Side-chain swaps in a nanobody modelled against a Weissella muntiaci protein

Target, a putative zinc ribbon domain-containing protein: MEKFCQSCAMPLNTKNLGSEQDGSASMMYCELCYQNGVFTNPEISFTEMLAVGKAGIDQSSSNFITKFMLKALYPASLKRTTRFKNAH

Starting binder, a 124-residue nanobody: QVQLVESVGGLVQPGDSLRLSCAASGPISVNSIMAWFRQVPGKEREFVSHIAPLGGIKYADSVEGRFTISRDSAKRTVYLQMNTLAPEDTAAYYCAAAEWSWGISVDDLENYSWGQGTLVTVSS

A model of the two together, with the target as the first chain:
Amino acid sequence: MEKFCQSCAMPLNTKNLGSEQDGSASMMYCELCYQNGVFTNPEISFTEMLAVGKAGIDQSSSNFITKFMLKALYPASLKRTTRFKNAH
Amino acid sequence: QVQLVESVGGLVQPGDSLRLSCAASGPISVNSIMAWFRQVPGKEREFVSHIAPLGGIKYADSVEGRFTISRDSAKRTVYLQMNTLAPEDTAAYYCAAAEWSWGISVDDLENYSWGQGTLVTVSS
Repeated sequence: MEKFCQSCAMPLNTKNLGSEQDGSASMMYCELCYQNGVFTNPEISFTEMLAVGKAGIDQSSSNFITKFMLKALYPASLKRTTRFKNAH
Repeated sequence: QVQLVESVGGLVQPGDSLRLSCAASGPISVNSIMAWFRQVPGKEREFVSHIAPLGGIKYADSVEGRFTISRDSAKRTVYLQMNTLAPEDTAAYYCAAAEWSWGISVDDLENYSWGQGTLVTVSS
């Protein structure tokens, strides 16, 4: 199992995994990005995904300093994902 | 905090269709999940459908194929099209919205805002 979603770069755990067509858990993608063996938003741009991920960090329970640091690192993390590295 | 206003429900006969709408007043983020739940008196509120950020849609098994959730991308409104209604669908229907957050499963969200609910009655 990947440590981070290879679409949106959020941390993966056993509760937030996406699903394959046969109903099994994804080893690479989270439930927001990947359902039933397909991406939920196949045409999303890097810039659009950045906005979603930064908003997700802002809504977390982390303190302000942690949120600031995570948002600063997030663009580089997203560029390393299988989904957005291959789109270049 | 967002306020949610559901359309008026109704009394219908088996096999009829009904469309519910729910409008959000106030700010709603790109990461909002909008959902429908229902409750029969004496039972727990049960999930009906949601539309998540990034466009993922989920249905309860009991309504899949008959109900369709949609969202107006130009407006902050979610719809529930209920087709082939049966007496078992009689319930108070609630619109709900929650903010998704980093690392949290959609199933674990605890910060739903709730509409007042609207009664749908399917005669037997």

The site combined a helical stretch of the target, from Met49 to Gln59, with loops bearing Met10, Pro11, Glu31 and Leu32. The binder approached it with all three complementarity-determining regions (CDRs). Residues are numbered sequentially along each chain, not by an antibody scheme. All structures and binding outcomes were computed, and none was measured. Each step was compared with the baseline, the best design up to that point.

Step 1 was I57L in CDR2, where the binder's Ile57 had only grazed the target's Gln35. The swap raised the predicted affinity and entered the baseline. Leu57 formed a backbone hydrogen bond to Gln35. Moving the side-chain branch away from the backbone may have let the loop settle, although this bond did not persist in later baselines.

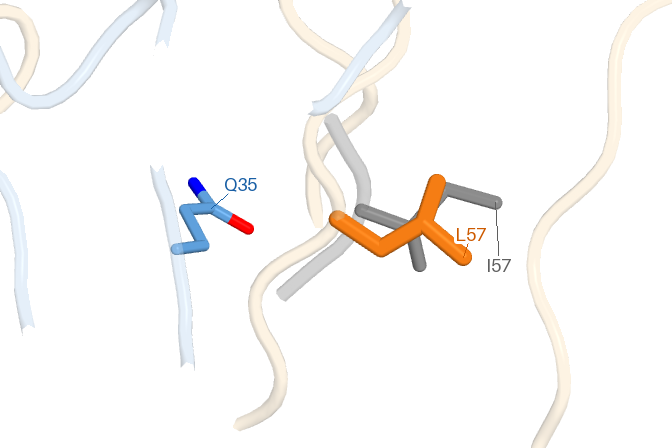
I57L beside the target's Gln35, with the old side chain gray, the new one orange and target residues blue. Dashes in these pictures mark polar contacts in a single prediction; only those that persist from model to model count as bonds in the text.

Step 2 made E99K+S101K in CDR3. Both old residues had rested against the target's Gln59, and Ser101 had also hydrogen-bonded to its backbone. Checked in silico, the pair looked like a large upgrade, and it was carried forward. Both lysines lay against Gln59, without the serine's hydrogen bond. The contacts did not explain the gain, though added positive charge may have suited a loop that also held several acidic residues.

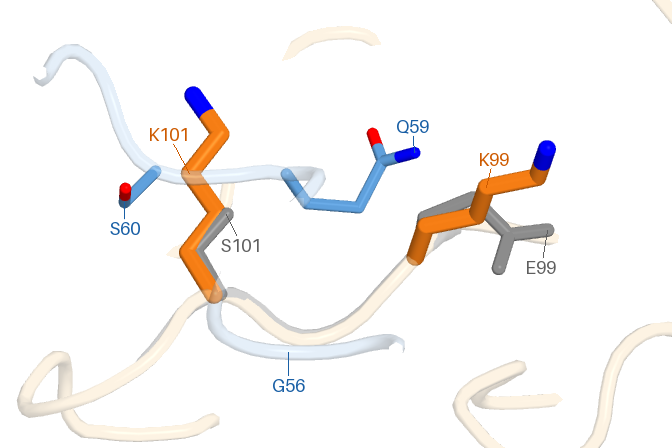
E99K+S101K with the target's Gly56, Gln59 and Ser60.

Step 3 made I104E+N111Y, also in CDR3. Ile104 had brushed the target's Glu31, and Asn111 had no lasting partner. The pair was predicted to strengthen binding and was retained. Glu104 only skimmed the target's Met10, Asn16 and Glu31, while Tyr111 stayed clear. The binder's Trp100 gained contact with target Val52, but its Asp108 lost a salt bridge to target Lys15. Any benefit was probably indirect and could not be assigned to either swap.

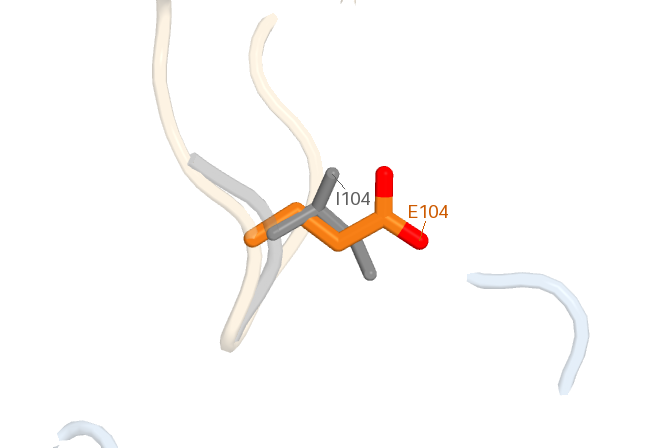
I104E, with no target residue near enough to be drawn.

Step 4 combined L57Y+K101H. The binder's Leu57 had by now only light contact with target Gln35, and Lys101 lay along target Gln59. The predicted result was much poorer binding, so the baseline stood. Tyr57 hydrogen-bonded to Gln35 through its backbone, and His101 to the backbone of Gln59. However, the binder's Val30 left target Ala51 and Val52, and its Pro53 left Leu32. The new bonds apparently did not repay the lost nonpolar contact.

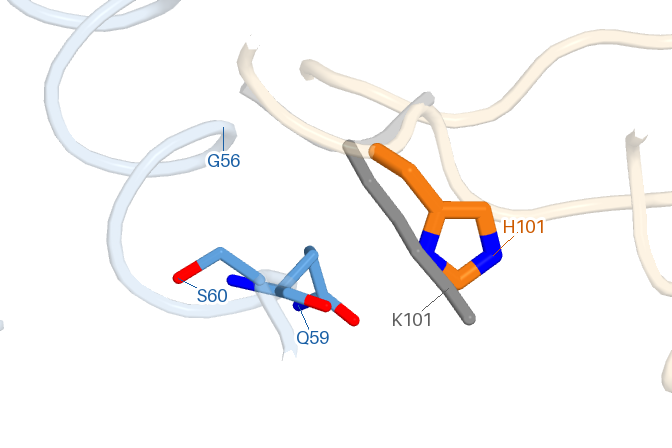
K101H with the target's Gly56, Gln59 and Ser60.

Step 5 made V30L+W100R. In CDR1, Val30 had covered the target's Ala51 and Val52, while Trp100 had spanned target Met10, Leu32, Val52 and Gly56. The modelled pair was a heavy loss for binding and was dropped. Leu30 kept the valine's partners, but Arg100 reached only Met10 and Leu32, and the binder's Asn31 lost its hydrogen bond to target Ala55. A charged chain was probably a poor substitute for a broad ring on this hydrophobic patch, although W100R was not tested alone.

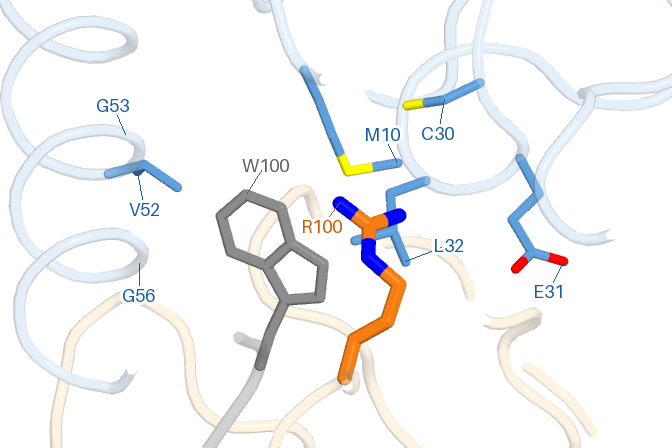
W100R among the target's Met10, Leu32, Val52 and Gly56.

Step 6 made G55A+G56I in CDR2. Both binder glycines had lain lightly against the target's Thr40, and the second also against Gln35. The change sharply lowered the predicted affinity and was rejected. No reliable binding arrangement emerged, so new contacts could not be read. Glycine permits tight turns and takes little room, and the larger residues may have strained or crowded the loop.

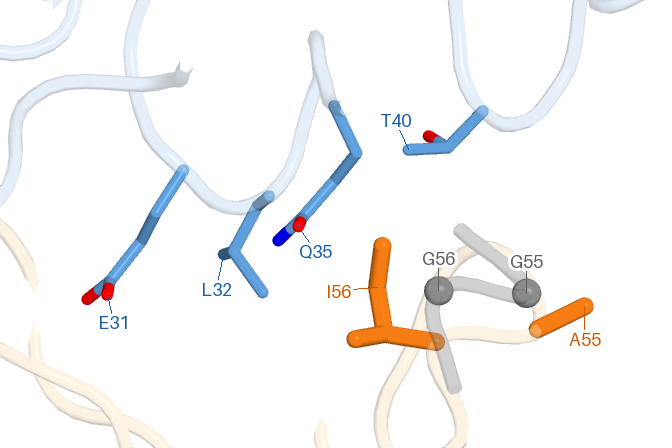
G55A+G56I near the target's Glu31, Leu32, Gln35 and Thr40.

Step 7 paired N31D+P53L. The binder's Asn31 had touched target Ala55 and hydrogen-bonded to its backbone, and Pro53 had rested on target Leu32. In silico this looked like a severe downgrade, and it was not kept. Again the complex could not be modelled with confidence. Aspartate lacks the amide that lets asparagine donate a hydrogen bond, and leucine lacks proline's restraint on the backbone, so either swap could have contributed.

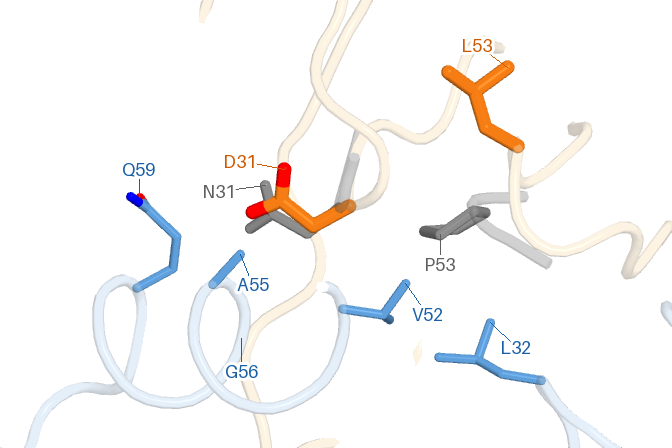
N31D+P53L with the target's Leu32, Val52, Ala55, Gly56 and Gln59.

Step 8 made V30Q+G103H. Val30 had lain on the target's Ala51 and Val52, and the backbone of Gly103 in CDR3 had hydrogen-bonded to target Asn13 and Asn16. The pair was predicted to weaken binding greatly and was discarded. Gln30 traded nonpolar contact for a hydrogen bond to the Ala51 backbone. His103 met target Pro11 and kept the bond to Asn13, but not that to Asn16. The binder's Asn31, Trp100 and Lys101 also lost contacts, suggesting a wider disturbance of the fit.

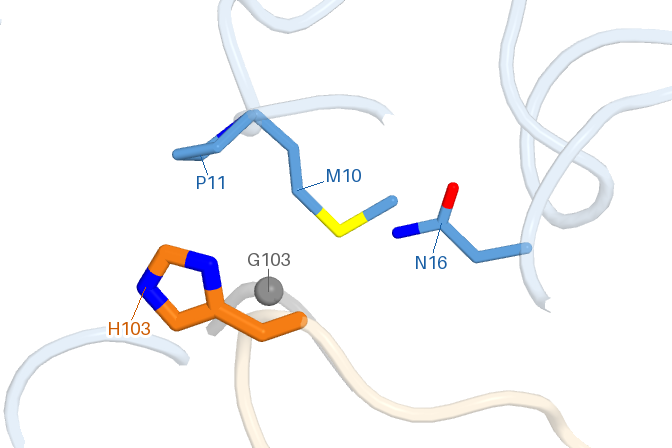
G103H beside the target's Met10, Pro11 and Asn16.

Step 9 made P53N+G56E. The binder's Pro53 had contacted target Leu32, and its Gly56 had just reached Gln35 and Thr40. The computed outcome was poorer binding, and the baseline was unchanged. Asn53 found no stable partner, while Glu56 lay against Leu32 and Gln35. The binder's Leu54, between them, lost target Cys33 and Met49, so the polar replacements may have drawn it partly out of its hydrophobic seat.

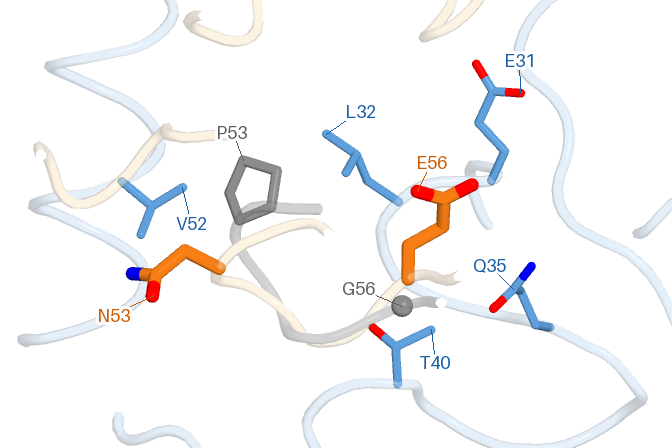
P53N+G56E with the target's Leu32, Gln35, Thr40 and Val52.

Step 10 combined L57A+G103D. The binder's Leu57 had grazed target Gln35, and Gly103 had made its backbone bonds to Asn13 and Asn16. In the model this was a large loss for binding, and it was set aside. Ala57 still grazed Gln35, whereas Asp103 pressed against target Pro11 and made neither bond. The binder's Lys58 gained a salt bridge to target Glu31, but Leu54 lost its backbone bond to Thr40. A side chain at 103 plausibly held CDR3 away from the target's asparagines.

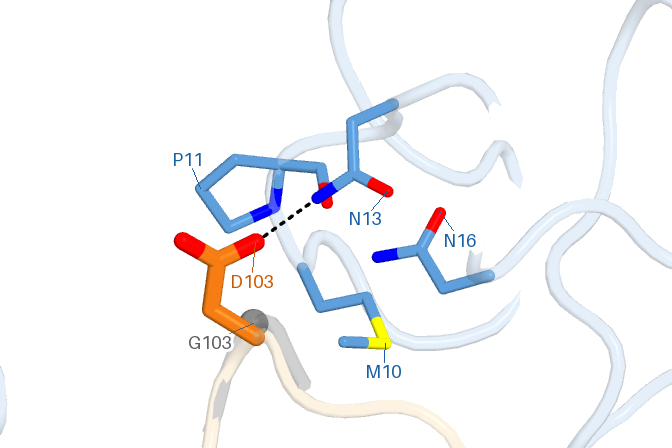
G103D with the target's Met10, Pro11, Asn13 and Asn16.

Step 11 made N31D+G103N, replacing the binder residues that had hydrogen-bonded to target Ala55 and to Asn13 and Asn16, respectively. The change greatly reduced the predicted affinity and was not adopted. Asp31 stayed against Ala55 without the hydrogen bond, and Asn103 met Pro11 while losing both backbone bonds. Histidine, aspartate and asparagine at 103 had each met Pro11 and lost Asn16. This suggested a problem of space rather than charge, although each came with a second swap.

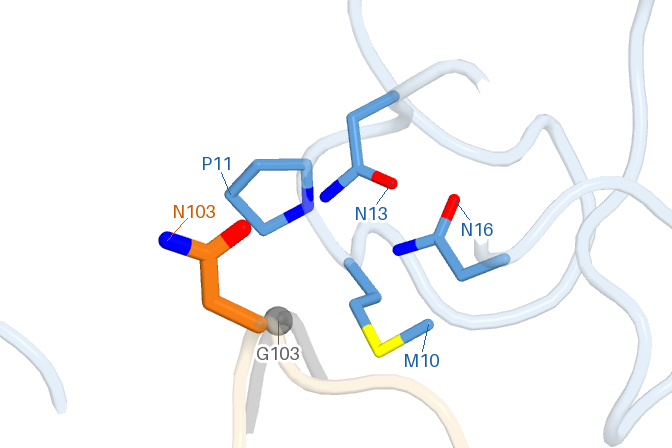
G103N with the target's Met10, Pro11, Asn13 and Asn16.

Step 12 was M34L in CDR1, where the binder's Met34 had no sustained contact with the target. Checked in silico, it made little difference, and the baseline kept methionine. Leu34 made no lasting contact either, as might be expected for a similar hydrophobic residue away from the interface.

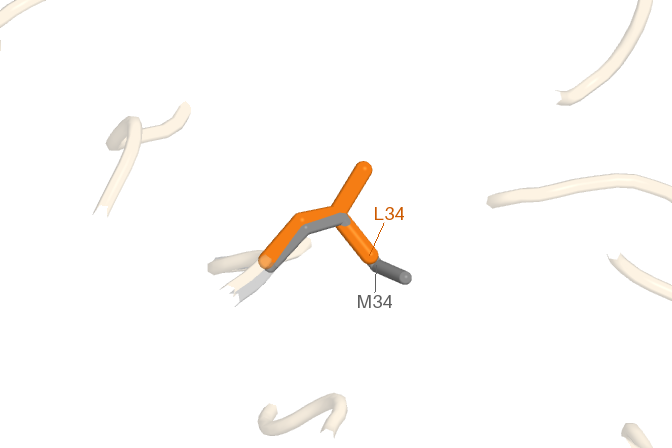
M34L, with no target residue within drawing range.

Step 13 made L54F+K58R in CDR2. Leu54 had sat among the target's Leu32, Cys33, Met49 and Val52, with a backbone bond to Thr40, and Lys58 had no steady partner. The pair was predicted to weaken binding substantially and was rejected. Phe54 kept those contacts and added target Cys8 and Ile44, while Arg58 formed a salt bridge with Glu31. Yet the binder's Val30 lost target Ala51, and Pro53 lost Leu32. The larger ring may have displaced its neighbors.

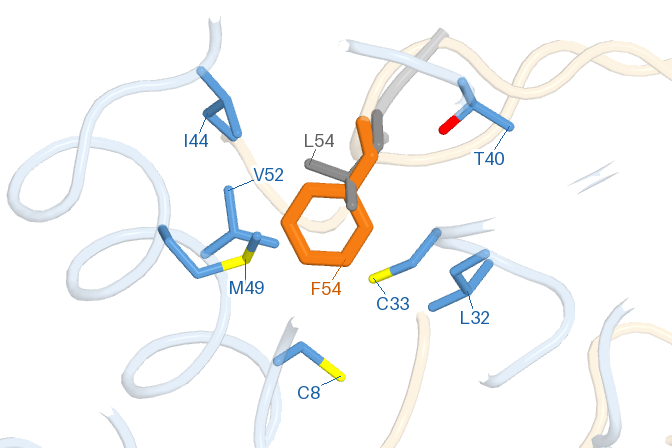
L54F among the target's Cys8, Leu32, Cys33, Ile44, Met49 and Val52.

Step 14 made W100F+W102M. Trp100 had bridged the target's Met10, Leu32, Val52 and Gly56. Trp102 had lain among target Ala9, Met10, Pro11, Gly53, Ile57 and Tyr74, with a backbone-to-backbone hydrogen bond to Gly56. The prediction was far poorer binding, and both tryptophans stayed. Phe100 lost Val52 and Gly56, and Met102 lost Ala9 and Tyr74 while keeping the backbone bond. The smaller side chains, though hydrophobic, apparently left too much of the site unfilled.

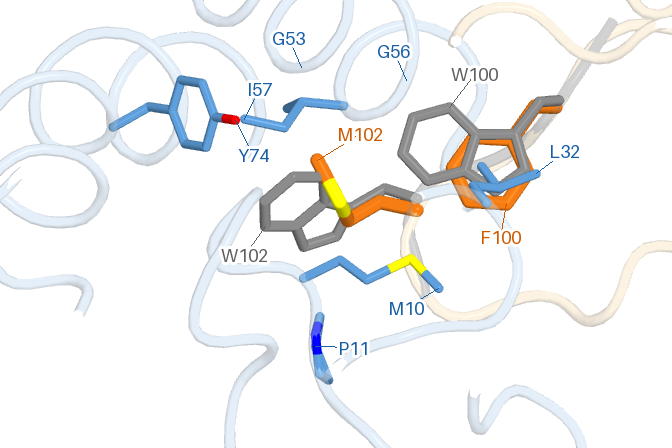
W100F+W102M with the target's Met10, Pro11, Leu32, Gly56, Ile57 and Tyr74.

Step 15 made S29P+L109I, in CDR1 and CDR3, at positions without steady target contact. As modelled, the pair was a gain for binding and became the baseline. Neither new residue engaged the target, and the binder's Ser105 lost its close packing against target Lys15. The contacts offered no explanation, but proline and a beta-branched residue could have steadied the loops.

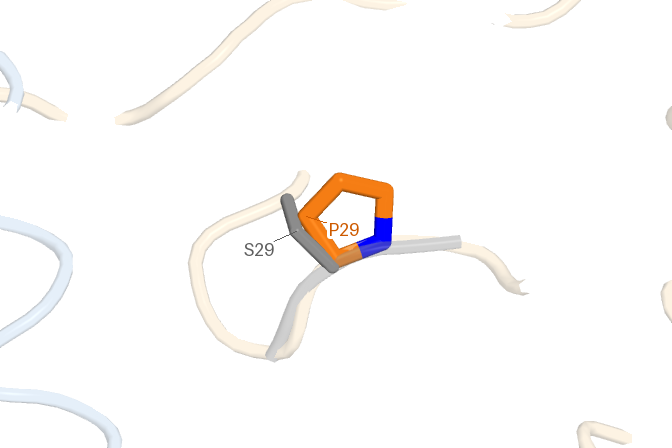
S29P, with no target residue close enough to appear.

Step 16 combined L54F+K99R. Leu54 had contacted the target's Leu32, Cys33, Met49 and Val52, and Lys99 had lain against Gln59. The change cut the predicted affinity sharply and was dropped. Phe54 again reached target Cys8 and Ile44, with backbone bonds to Thr40 and Asn41, and Arg99 hydrogen-bonded to Gln59. These richer contacts did not explain the decline. Val30 and Pro53 kept their partners this time, so their displacement could not be a general explanation. Phe54 was common to both losses but was never isolated.

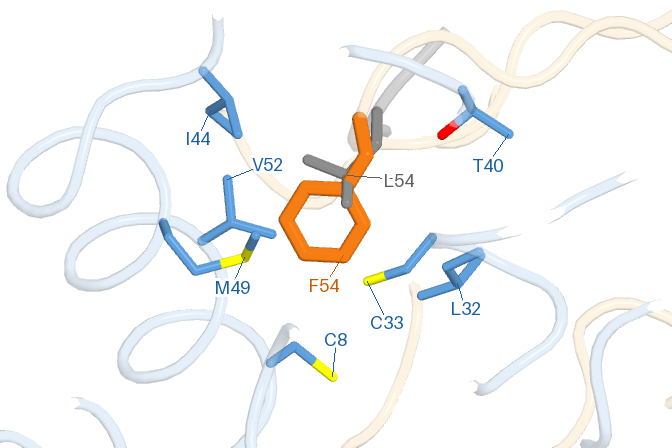
L54F with the target's Cys8, Leu32, Cys33, Thr40, Ile44 and Met49.

Step 17 was P53Y, at the binder proline that had rested on target Leu32. In silico it looked like a major downgrade, and proline was retained. Tyr53 lay on target Val52 instead, the binder's Trp100 lost that same residue, and Asn31 lost its hydrogen bond to Ala55. The bulky ring probably intruded on its neighbors. Together with the leucine and asparagine variants, this suggested that the position suited a compact, rigid residue.

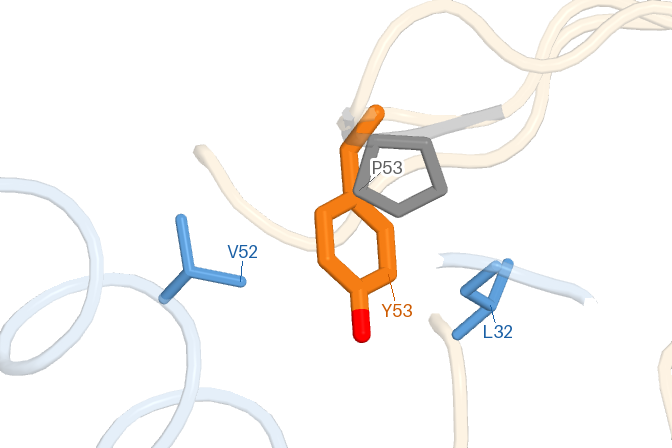
P53Y between the target's Leu32 and Val52.

The best design was the baseline from step 15, carrying S29P+I57L+E99K+S101K+I104E+L109I+N111Y. It was predicted to bind far better than the starting nanobody, with a confidently modelled interface.

Final binder: QVQLVESVGGLVQPGDSLRLSCAASGPIPVNSIMAWFRQVPGKEREFVSHIAPLGGLKYADSVEGRFTISRDSAKRTVYLQMNTLAPEDTAAYYCAAAKWKWGESVDDIEYYSWGQGTLVTVSS

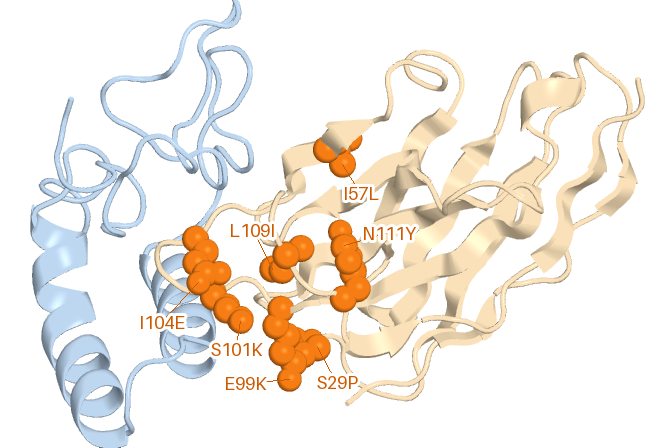
The final complex, with the target pale blue, the binder pale orange and side chains that differ from the start as orange spheres.

The predictions favored a binder that covered this target's hydrophobic surface closely. The large rings of binder Trp100 and Trp102 carried the center, between the target's Met10 loop and its helix. Around them, compact nonpolar residues fitted best: binder Val30 on target Ala51 and Val52, Pro53 on Leu32, and Leu54 against Cys33 and Met49. The polar contacts favored a hydrogen-bond donor at binder position 31 for the Ala55 backbone, and glycine at 103 to bring the binder's backbone up to target Asn13 and Asn16. Binder Ser105 and Val106 held target Glu31 throughout the retained designs.

The predicted gains came from the rim and from positions outside the interface, most strongly with the lysine pair at 99 and 101 beside target Gln59. The predictions argued against replacing the tryptophans, placing large rings at 53 or 54, adding side chains to binder glycines 55, 56 and 103, or making position 31 acidic. Most of these inferences rested on paired swaps, with only P53Y tested alone. Extra hydrogen bonds, salt bridges or contacts were not in themselves a sign of better predicted binding.